The target was the bacterial DNA sulfur modification protein DndE.

Target sequence: MSELTLQRIPFTTEADNRLRLLKSRTGITPNILCRLGFCLSLEEVGVPELLPEDYKQGREINRYTLLGKDDLIYVSLLLVRLQRDNISLDKVNDMFLAHVHRGIELLSARVKNVSNVGTLCQLTVLI

Starting binder sequence: PTELEKVMNALLDAFDAEGIKVKTMDEEANDRIQFFFIELIDAEGTVYLLSLARSPEGDIFIDLDIERPDGSHSVYPDLIKHQ

Every structure and effect reported here came from computational prediction of the interface, and none was measured.

## Design 1: S51D

The S51D change was predicted to help binding. On binder strand 3, S51 had hydrogen-bonded to target N62 and T65. Aspartate kept the bond to T65, also packed against it, and bonded to the backbone of N62, perhaps because a carboxylate is a stronger acceptor than a hydroxyl. Binder A53 gained contact with target N62, while binder D63 lost its bond there. This design became the parent sequence.

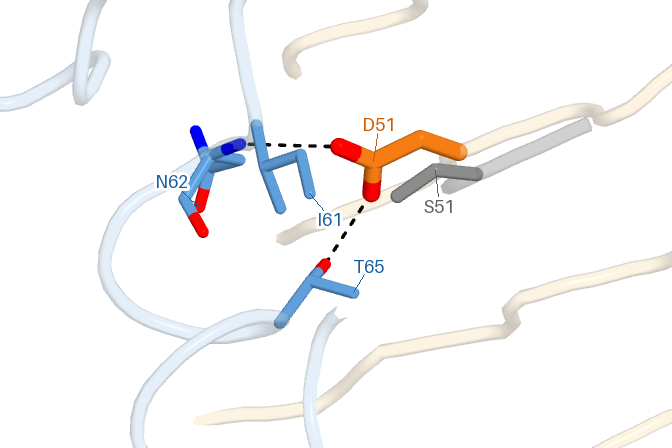
S51D, with the old side chain in gray, the new one in orange, and target I61, N62 and T65 in blue. Throughout, dashed lines are the polar contacts of just the one model drawn; only those that persist from model to model count as bonds in the text.

## Design 2: D26E, H73Y

The D26E/H73Y mutant was expected to bind more avidly than the parent sequence. On binder strand 1, D26 had only grazed target N31, whereas the longer glutamate packed against target T29 and hydrogen-bonded to it. On strand 5, tyrosine lay against target R20 as histidine had, but bonded to target N17 instead of R20. Either change could have supplied the gain, and both were carried forward.

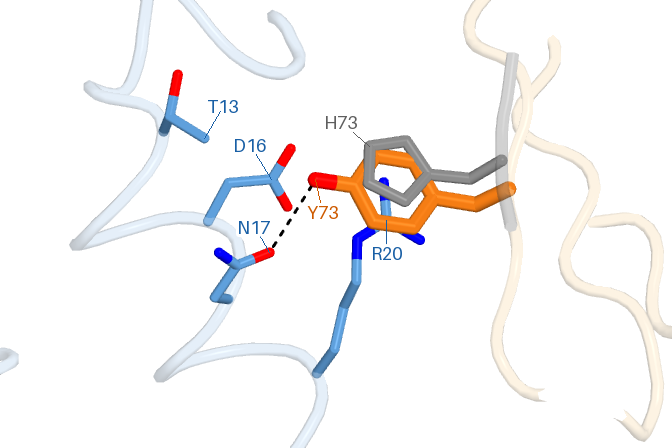
H73Y with target T13, D16, N17 and R20.

## Design 3: F37V

The F37V variant, built from the parent sequence, was modelled as neither a stronger nor a weaker binder. On binder strand 2, F37 had covered target T29, P30, N31 and T65. Valine reached only N31 and T65, suggesting that the full aromatic ring was dispensable. The parent sequence kept F37.

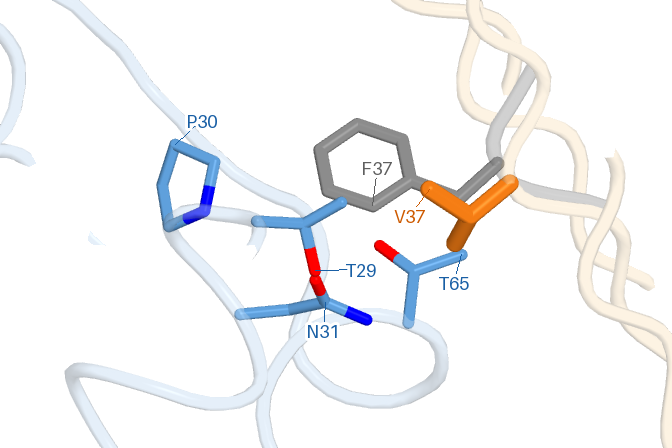
F37V with target T29, P30, N31 and T65.

## Design 4: F35A, Y73H, D78L

Logged F35A, Y73H and D78L. Predicted affinity: greatly worsened. In the parent sequence, F35 had rested on target T65 and G68, Y73 had contacted target N17 and R20, and D78 had brushed target R8. The changes trimmed two large rings and removed a negative charge near an arginine. The variant could not be placed reliably, so no new contacts showed which mattered. It was set aside.

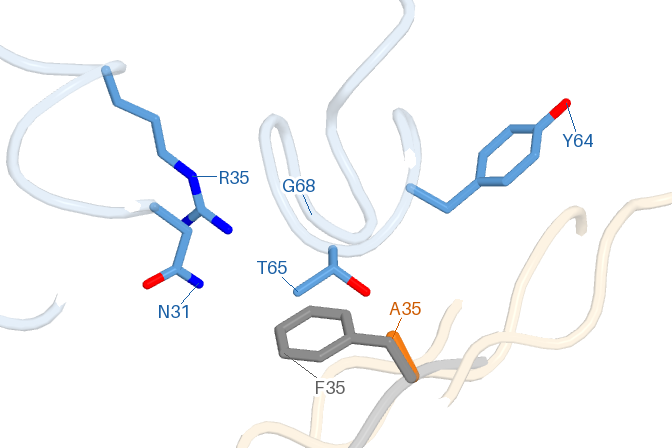
F35A, laid onto the parent's pose, with target N31, R35, Y64, T65 and G68.

## Design 5: D63L

With D63L, computed binding came out far weaker than for the parent sequence. On binder strand 4, D63 had formed a salt bridge with target R8 while sitting near the like charge of target E60. Leucine could offer neither attraction nor repulsion. No dependable complex emerged, but the result suggested that the salt bridge outweighed the unfavorable neighbor. D63 stayed.

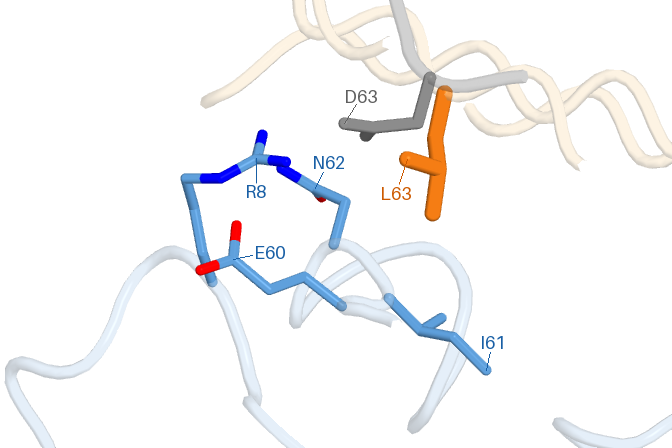
D63L, overlaid on the parent's pose, with target R8, E60, I61 and N62.

## Design 6: D51H, E67W, P77Q

Changes: D51H, E67W and P77Q. Predicted verdict: strongly destabilizing for binding. Binder D51 had bonded to target N62 and T65, binder E67 had formed a salt bridge with target R20, and binder P77 had skimmed target R8 and E60. Replacing two carboxylates with rings may have disrupted polar pairing, but the binding geometry was too uncertain to tell. None of the changes was kept.

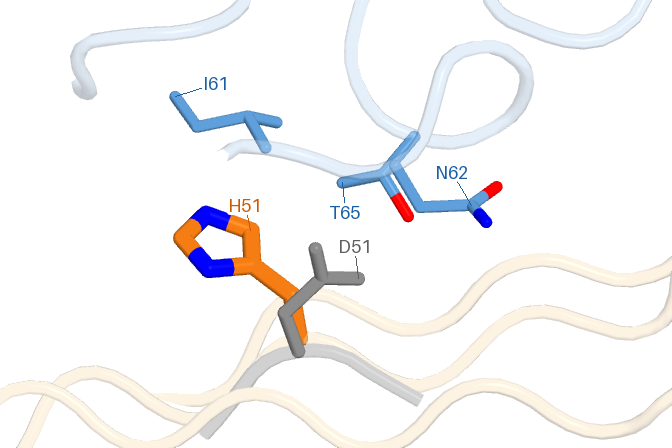
D51H, laid onto the parent's pose, with target I61, N62 and T65.

## Design 7: E26Y, I33W

The E26Y and I33W changes were predicted to hurt binding severely. Binder E26 had hydrogen-bonded to target T29, and I33 on binder strand 2 had nestled against target Y64 and K69. Both replacements were much bulkier, making crowding plausible, although there was no trustworthy structure in which to check it. The parent sequence stood.

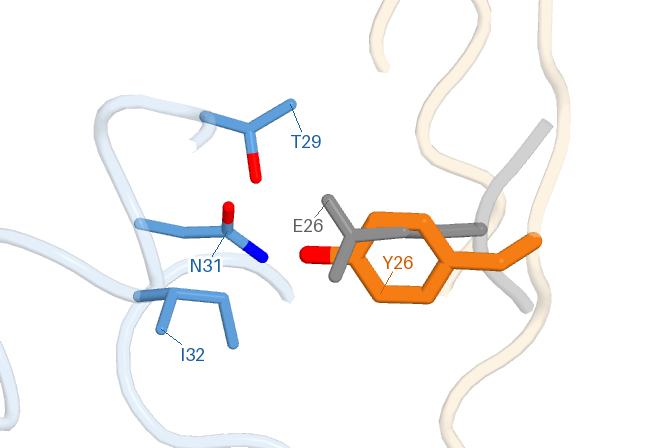
E26Y, superimposed on the parent's pose, with target T29, N31 and I32.

## Design 8: F35D, E67K

The F35D/E67K mutant was expected to bind far less avidly than the parent sequence. F35D put a charge where the binder's ring had covered target T65 and G68. E67K, on strand 4, made the salt-bridge partner of target R20 positive. Charge burial or repulsion could have been responsible, but the variant's placement was unresolved. Both changes were dropped.

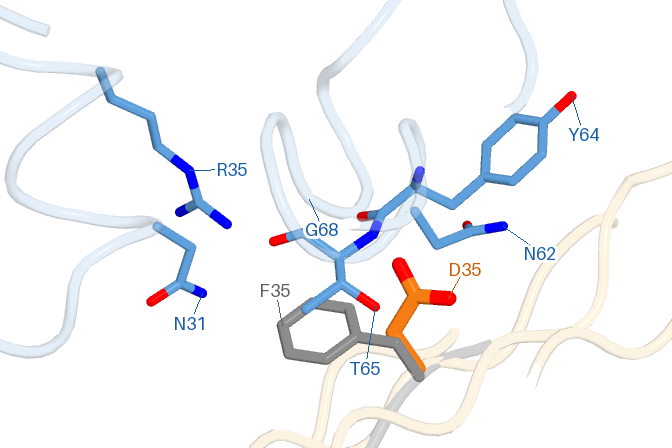
F35D, laid onto the parent's pose, with target residues including Y64, T65 and G68.

## Design 9: L49R

The L49R variant, built from the parent sequence, was modelled as much the weaker binder. On binder strand 3, L49 had made a nonpolar contact with target P30. A long, charged arginine probably suited that proline poorly, particularly on a target face already bearing R20 and K23. No reliable complex was available to confirm this, and L49 was retained.

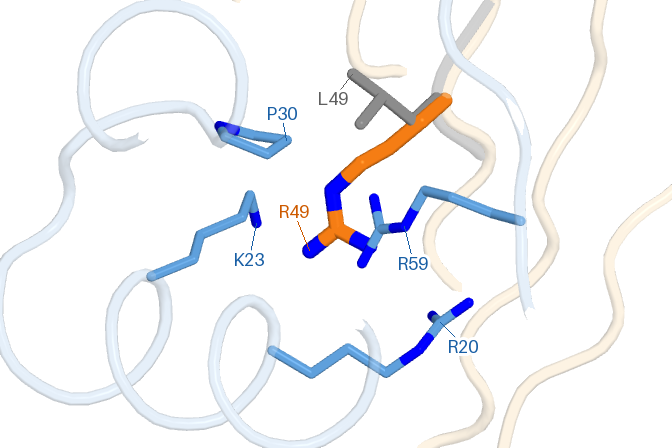
L49R, overlaid on the parent's pose, with target R20, K23, P30 and R59.

## Design 10: E26V, A29K, F37T

Logged E26V, A29K and F37T. Predicted affinity: sharply worsened. Valine could not reproduce the hydrogen bond from binder E26 to target T29. A29K added a positive charge where the binder had lightly touched target K69, and F37T shrank the side chain covering target T29, P30, N31 and T65. With the variant's position uncertain, the cause remained open. The parent sequence was unchanged.

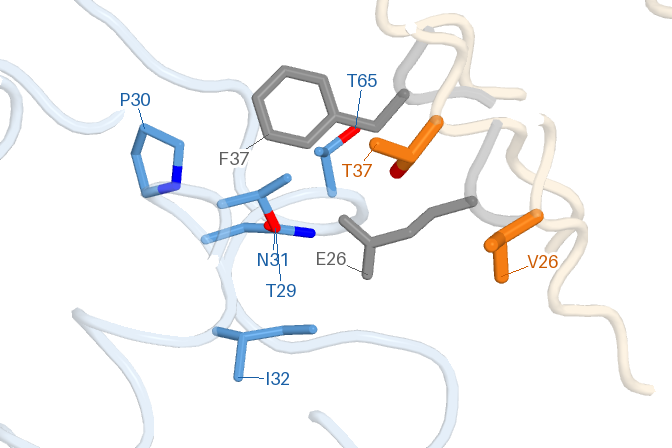
F37T and E26V with target T29, P30, N31, I32 and T65.

## Design 11: E39R, A53V, Y73I

With E39R, A53V and Y73I, computed binding came out much weaker. On binder strand 2, E39 had formed a salt bridge with target K23, so arginine may have been repelled. A53V added bulk beside target N62, and Y73I removed the ring and hydroxyl that had met target R20 and N17. The prediction settled on no clear arrangement, and none of the changes could be singled out. All were discarded.

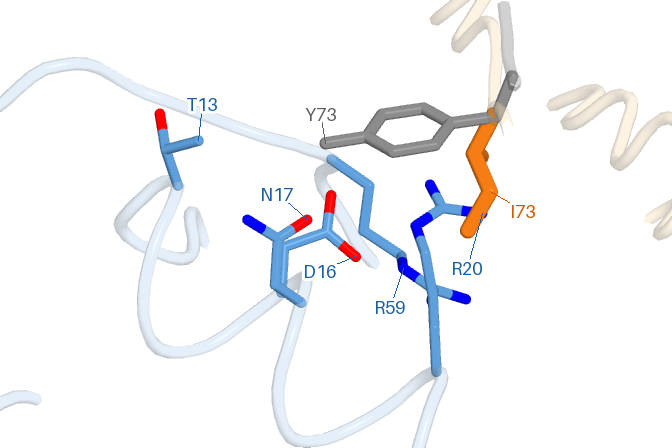
Y73I, laid onto the parent's pose, with target T13, D16, N17, R20 and R59.

## Design 12: F35S

The F35S change was predicted to be neutral for binding. Serine gave up the ring's contacts with target T65 and G68 but packed against target Y64 and hydrogen-bonded to its backbone. Binder E28 also picked up contact with target G68. These gains may have offset the loss, and they made removal of this ring alone an unlikely explanation for designs 4 and 8. The parent sequence kept F35.

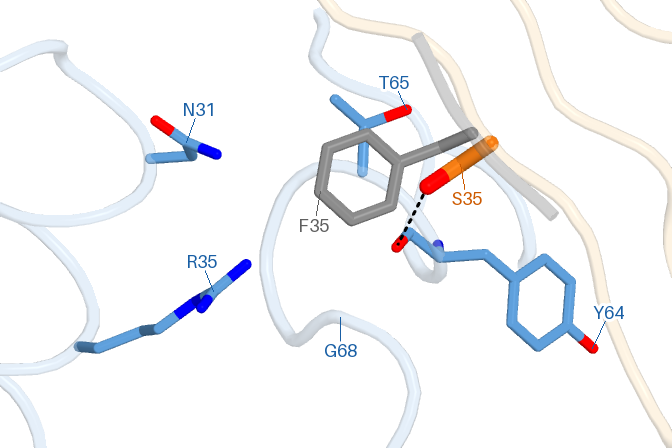
F35S with target N31, R35, Y64, T65 and G68.

## Design 13: R54Y

The R54Y mutant was expected to bind far less avidly than the parent sequence. R54, on binder strand 3, had made only glancing contact with target Y64, and the mutant yielded no credible complex. The contacts did not explain so large an effect, though a role in the binder's own fold was possible. R54 stayed.

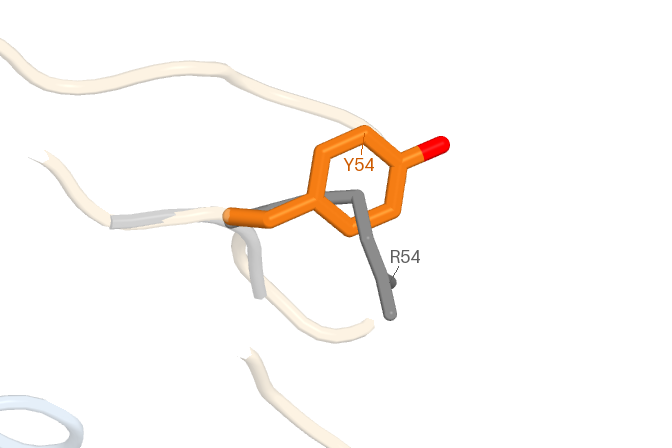
R54Y, overlaid on the parent's pose, with no target residue close enough to draw.

## Design 14: D51S, E67N, P77A

The D51S/E67N/P77A variant, built from the parent sequence, was modelled as the weaker binder. Binder S51 still touched target T65 but lacked aspartate's hydrogen bonds to it and to target N62. E67N reduced the salt bridge with target R20 to a hydrogen bond, while binder A77, like the proline, hardly reached target R8 and E60. The diminished polar contacts seemed the likeliest cause, consistent with design 1. Nothing was carried forward.

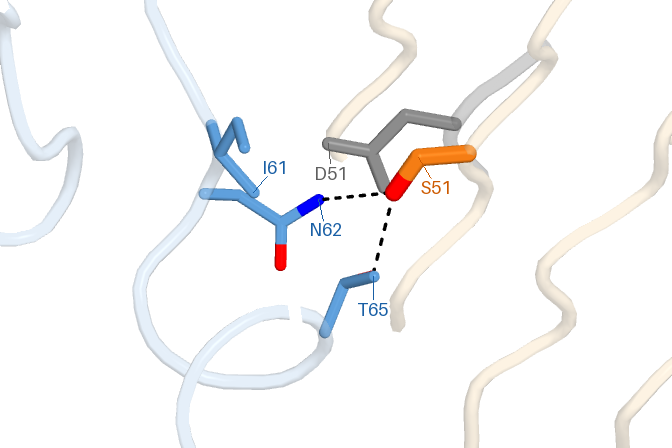
D51S with target I61, N62 and T65.

## Design 15: Y73H, L79T

Logged Y73H and L79T. Predicted affinity: greatly improved. On binder strand 5, H73 stayed against target R20 but lost tyrosine's bond to target N17. Binder L79 had made no consistent contact, whereas threonine hydrogen-bonded to target R8. That arginine also gained a backbone hydrogen bond from binder D78 and packing from binder F61. Fuller engagement of R8 plausibly explained the gain, although neither change was tested alone. Both entered the parent sequence.

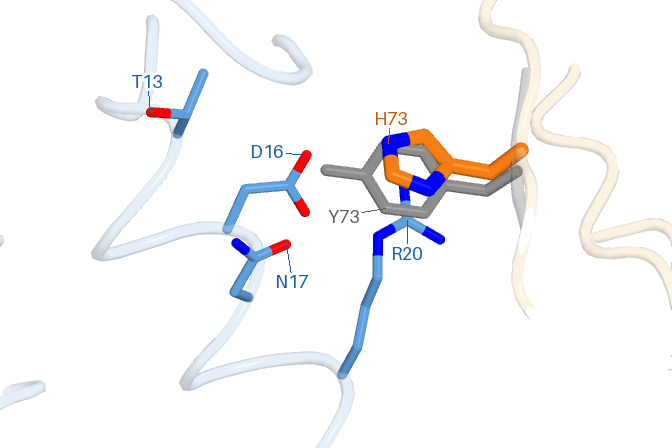
Y73H with target T13, D16, N17 and R20.

## Design 16: F35A, F37T, V47E

Changes: F35A, F37T and V47E. Predicted verdict: stabilizing for binding. Binder A35 still touched target T65, leaving target G68 to binder E28. Binder T37 kept contact with target T29 and hydrogen-bonded to target N31. On strand 3, V47 had lacked a steady partner, and glutamate just reached target K23. Binder I62 also gained a backbone bond to target R8.

Small side chains may have suited this fairly polar patch, but credit could not be divided. All three changes were kept, including two that had fared badly in other company in designs 4 and 10.

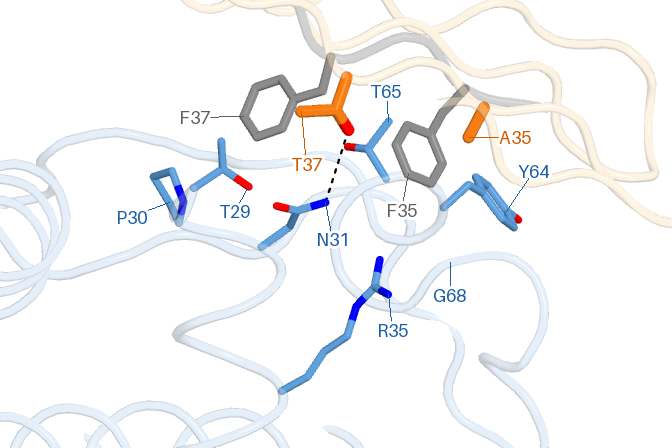
F37T and F35A with target T29, P30, N31, R35, Y64, T65 and G68.

## Design 17: N30S, T79I

The N30S and T79I changes were predicted to hurt binding. On binder strand 1, N30 had packed against target K69 and bonded to its backbone, while the shorter serine scarcely reached it. Binder I79 had no hydroxyl to offer target R8, which also lost its contacts with binder F61, I62 and D78. Either site could have caused the decline, and neither change was kept.

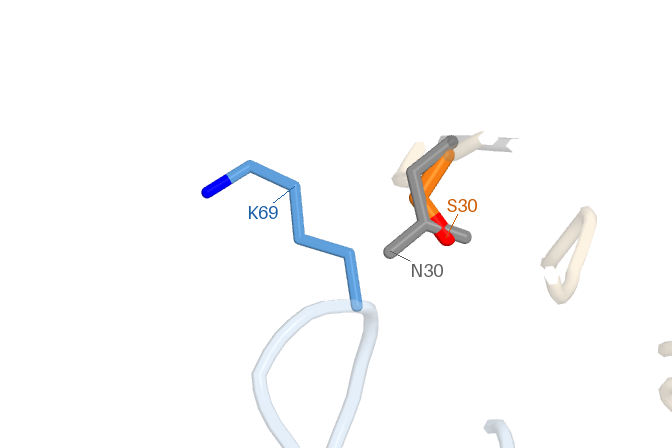
N30S with target K69.

## Final sequence and target preferences

Design 16 was the best overall, with far better predicted binding than the start. It carried D26E, F35A, F37T, V47E, S51D and L79T.

Final binder sequence: PTELEKVMNALLDAFDAEGIKVKTMEEEANDRIQAFTIELIDAEGTEYLLDLARSPEGDIFIDLDIERPDGSHSVYPDTIKHQ

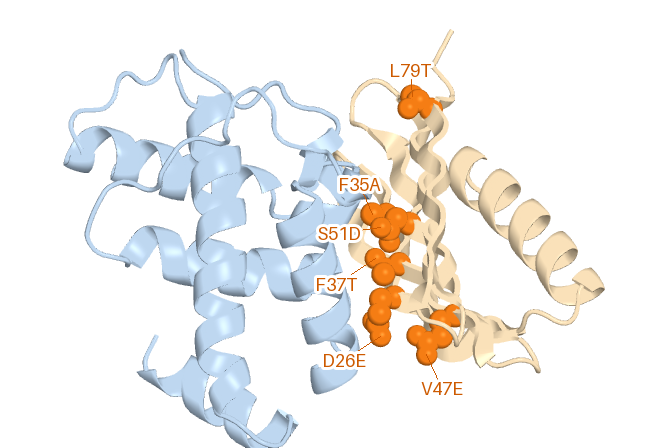
The final complex, with the target in pale blue, the binder in pale orange, and side chains that differ from the start as orange spheres.

The predictions favored a binder sheet presenting acids to the target's basic residues: D63 to target R8, D65 and E67 to target R20, E39 to target K23, and E28 to target R35. Of these, only D63 was tested alone. Target R8 appeared especially valuable, also taking a hydrogen bond from binder T79 and backbone bonds from binder I62 and D78. Aspartate was preferred to serine at binder position 51, beside target T65.

The favored design kept nonpolar packing from binder L49 on target P30 and from binder I33 and F61 on target Y64, with binder N30 bonding to the backbone of target K69. Binder positions 35 and 37 needed no aromatic ring, accepting alanine or serine and threonine or valine, respectively. Either histidine or tyrosine at binder position 73 could lie against target R20.

The predictions argued most directly against D63L, L49R and R54Y. On the less certain evidence of combined changes, they also disfavored positive charges at binder positions 29, 39 and 67, and bulky rings at 26, 33, 51 and 67.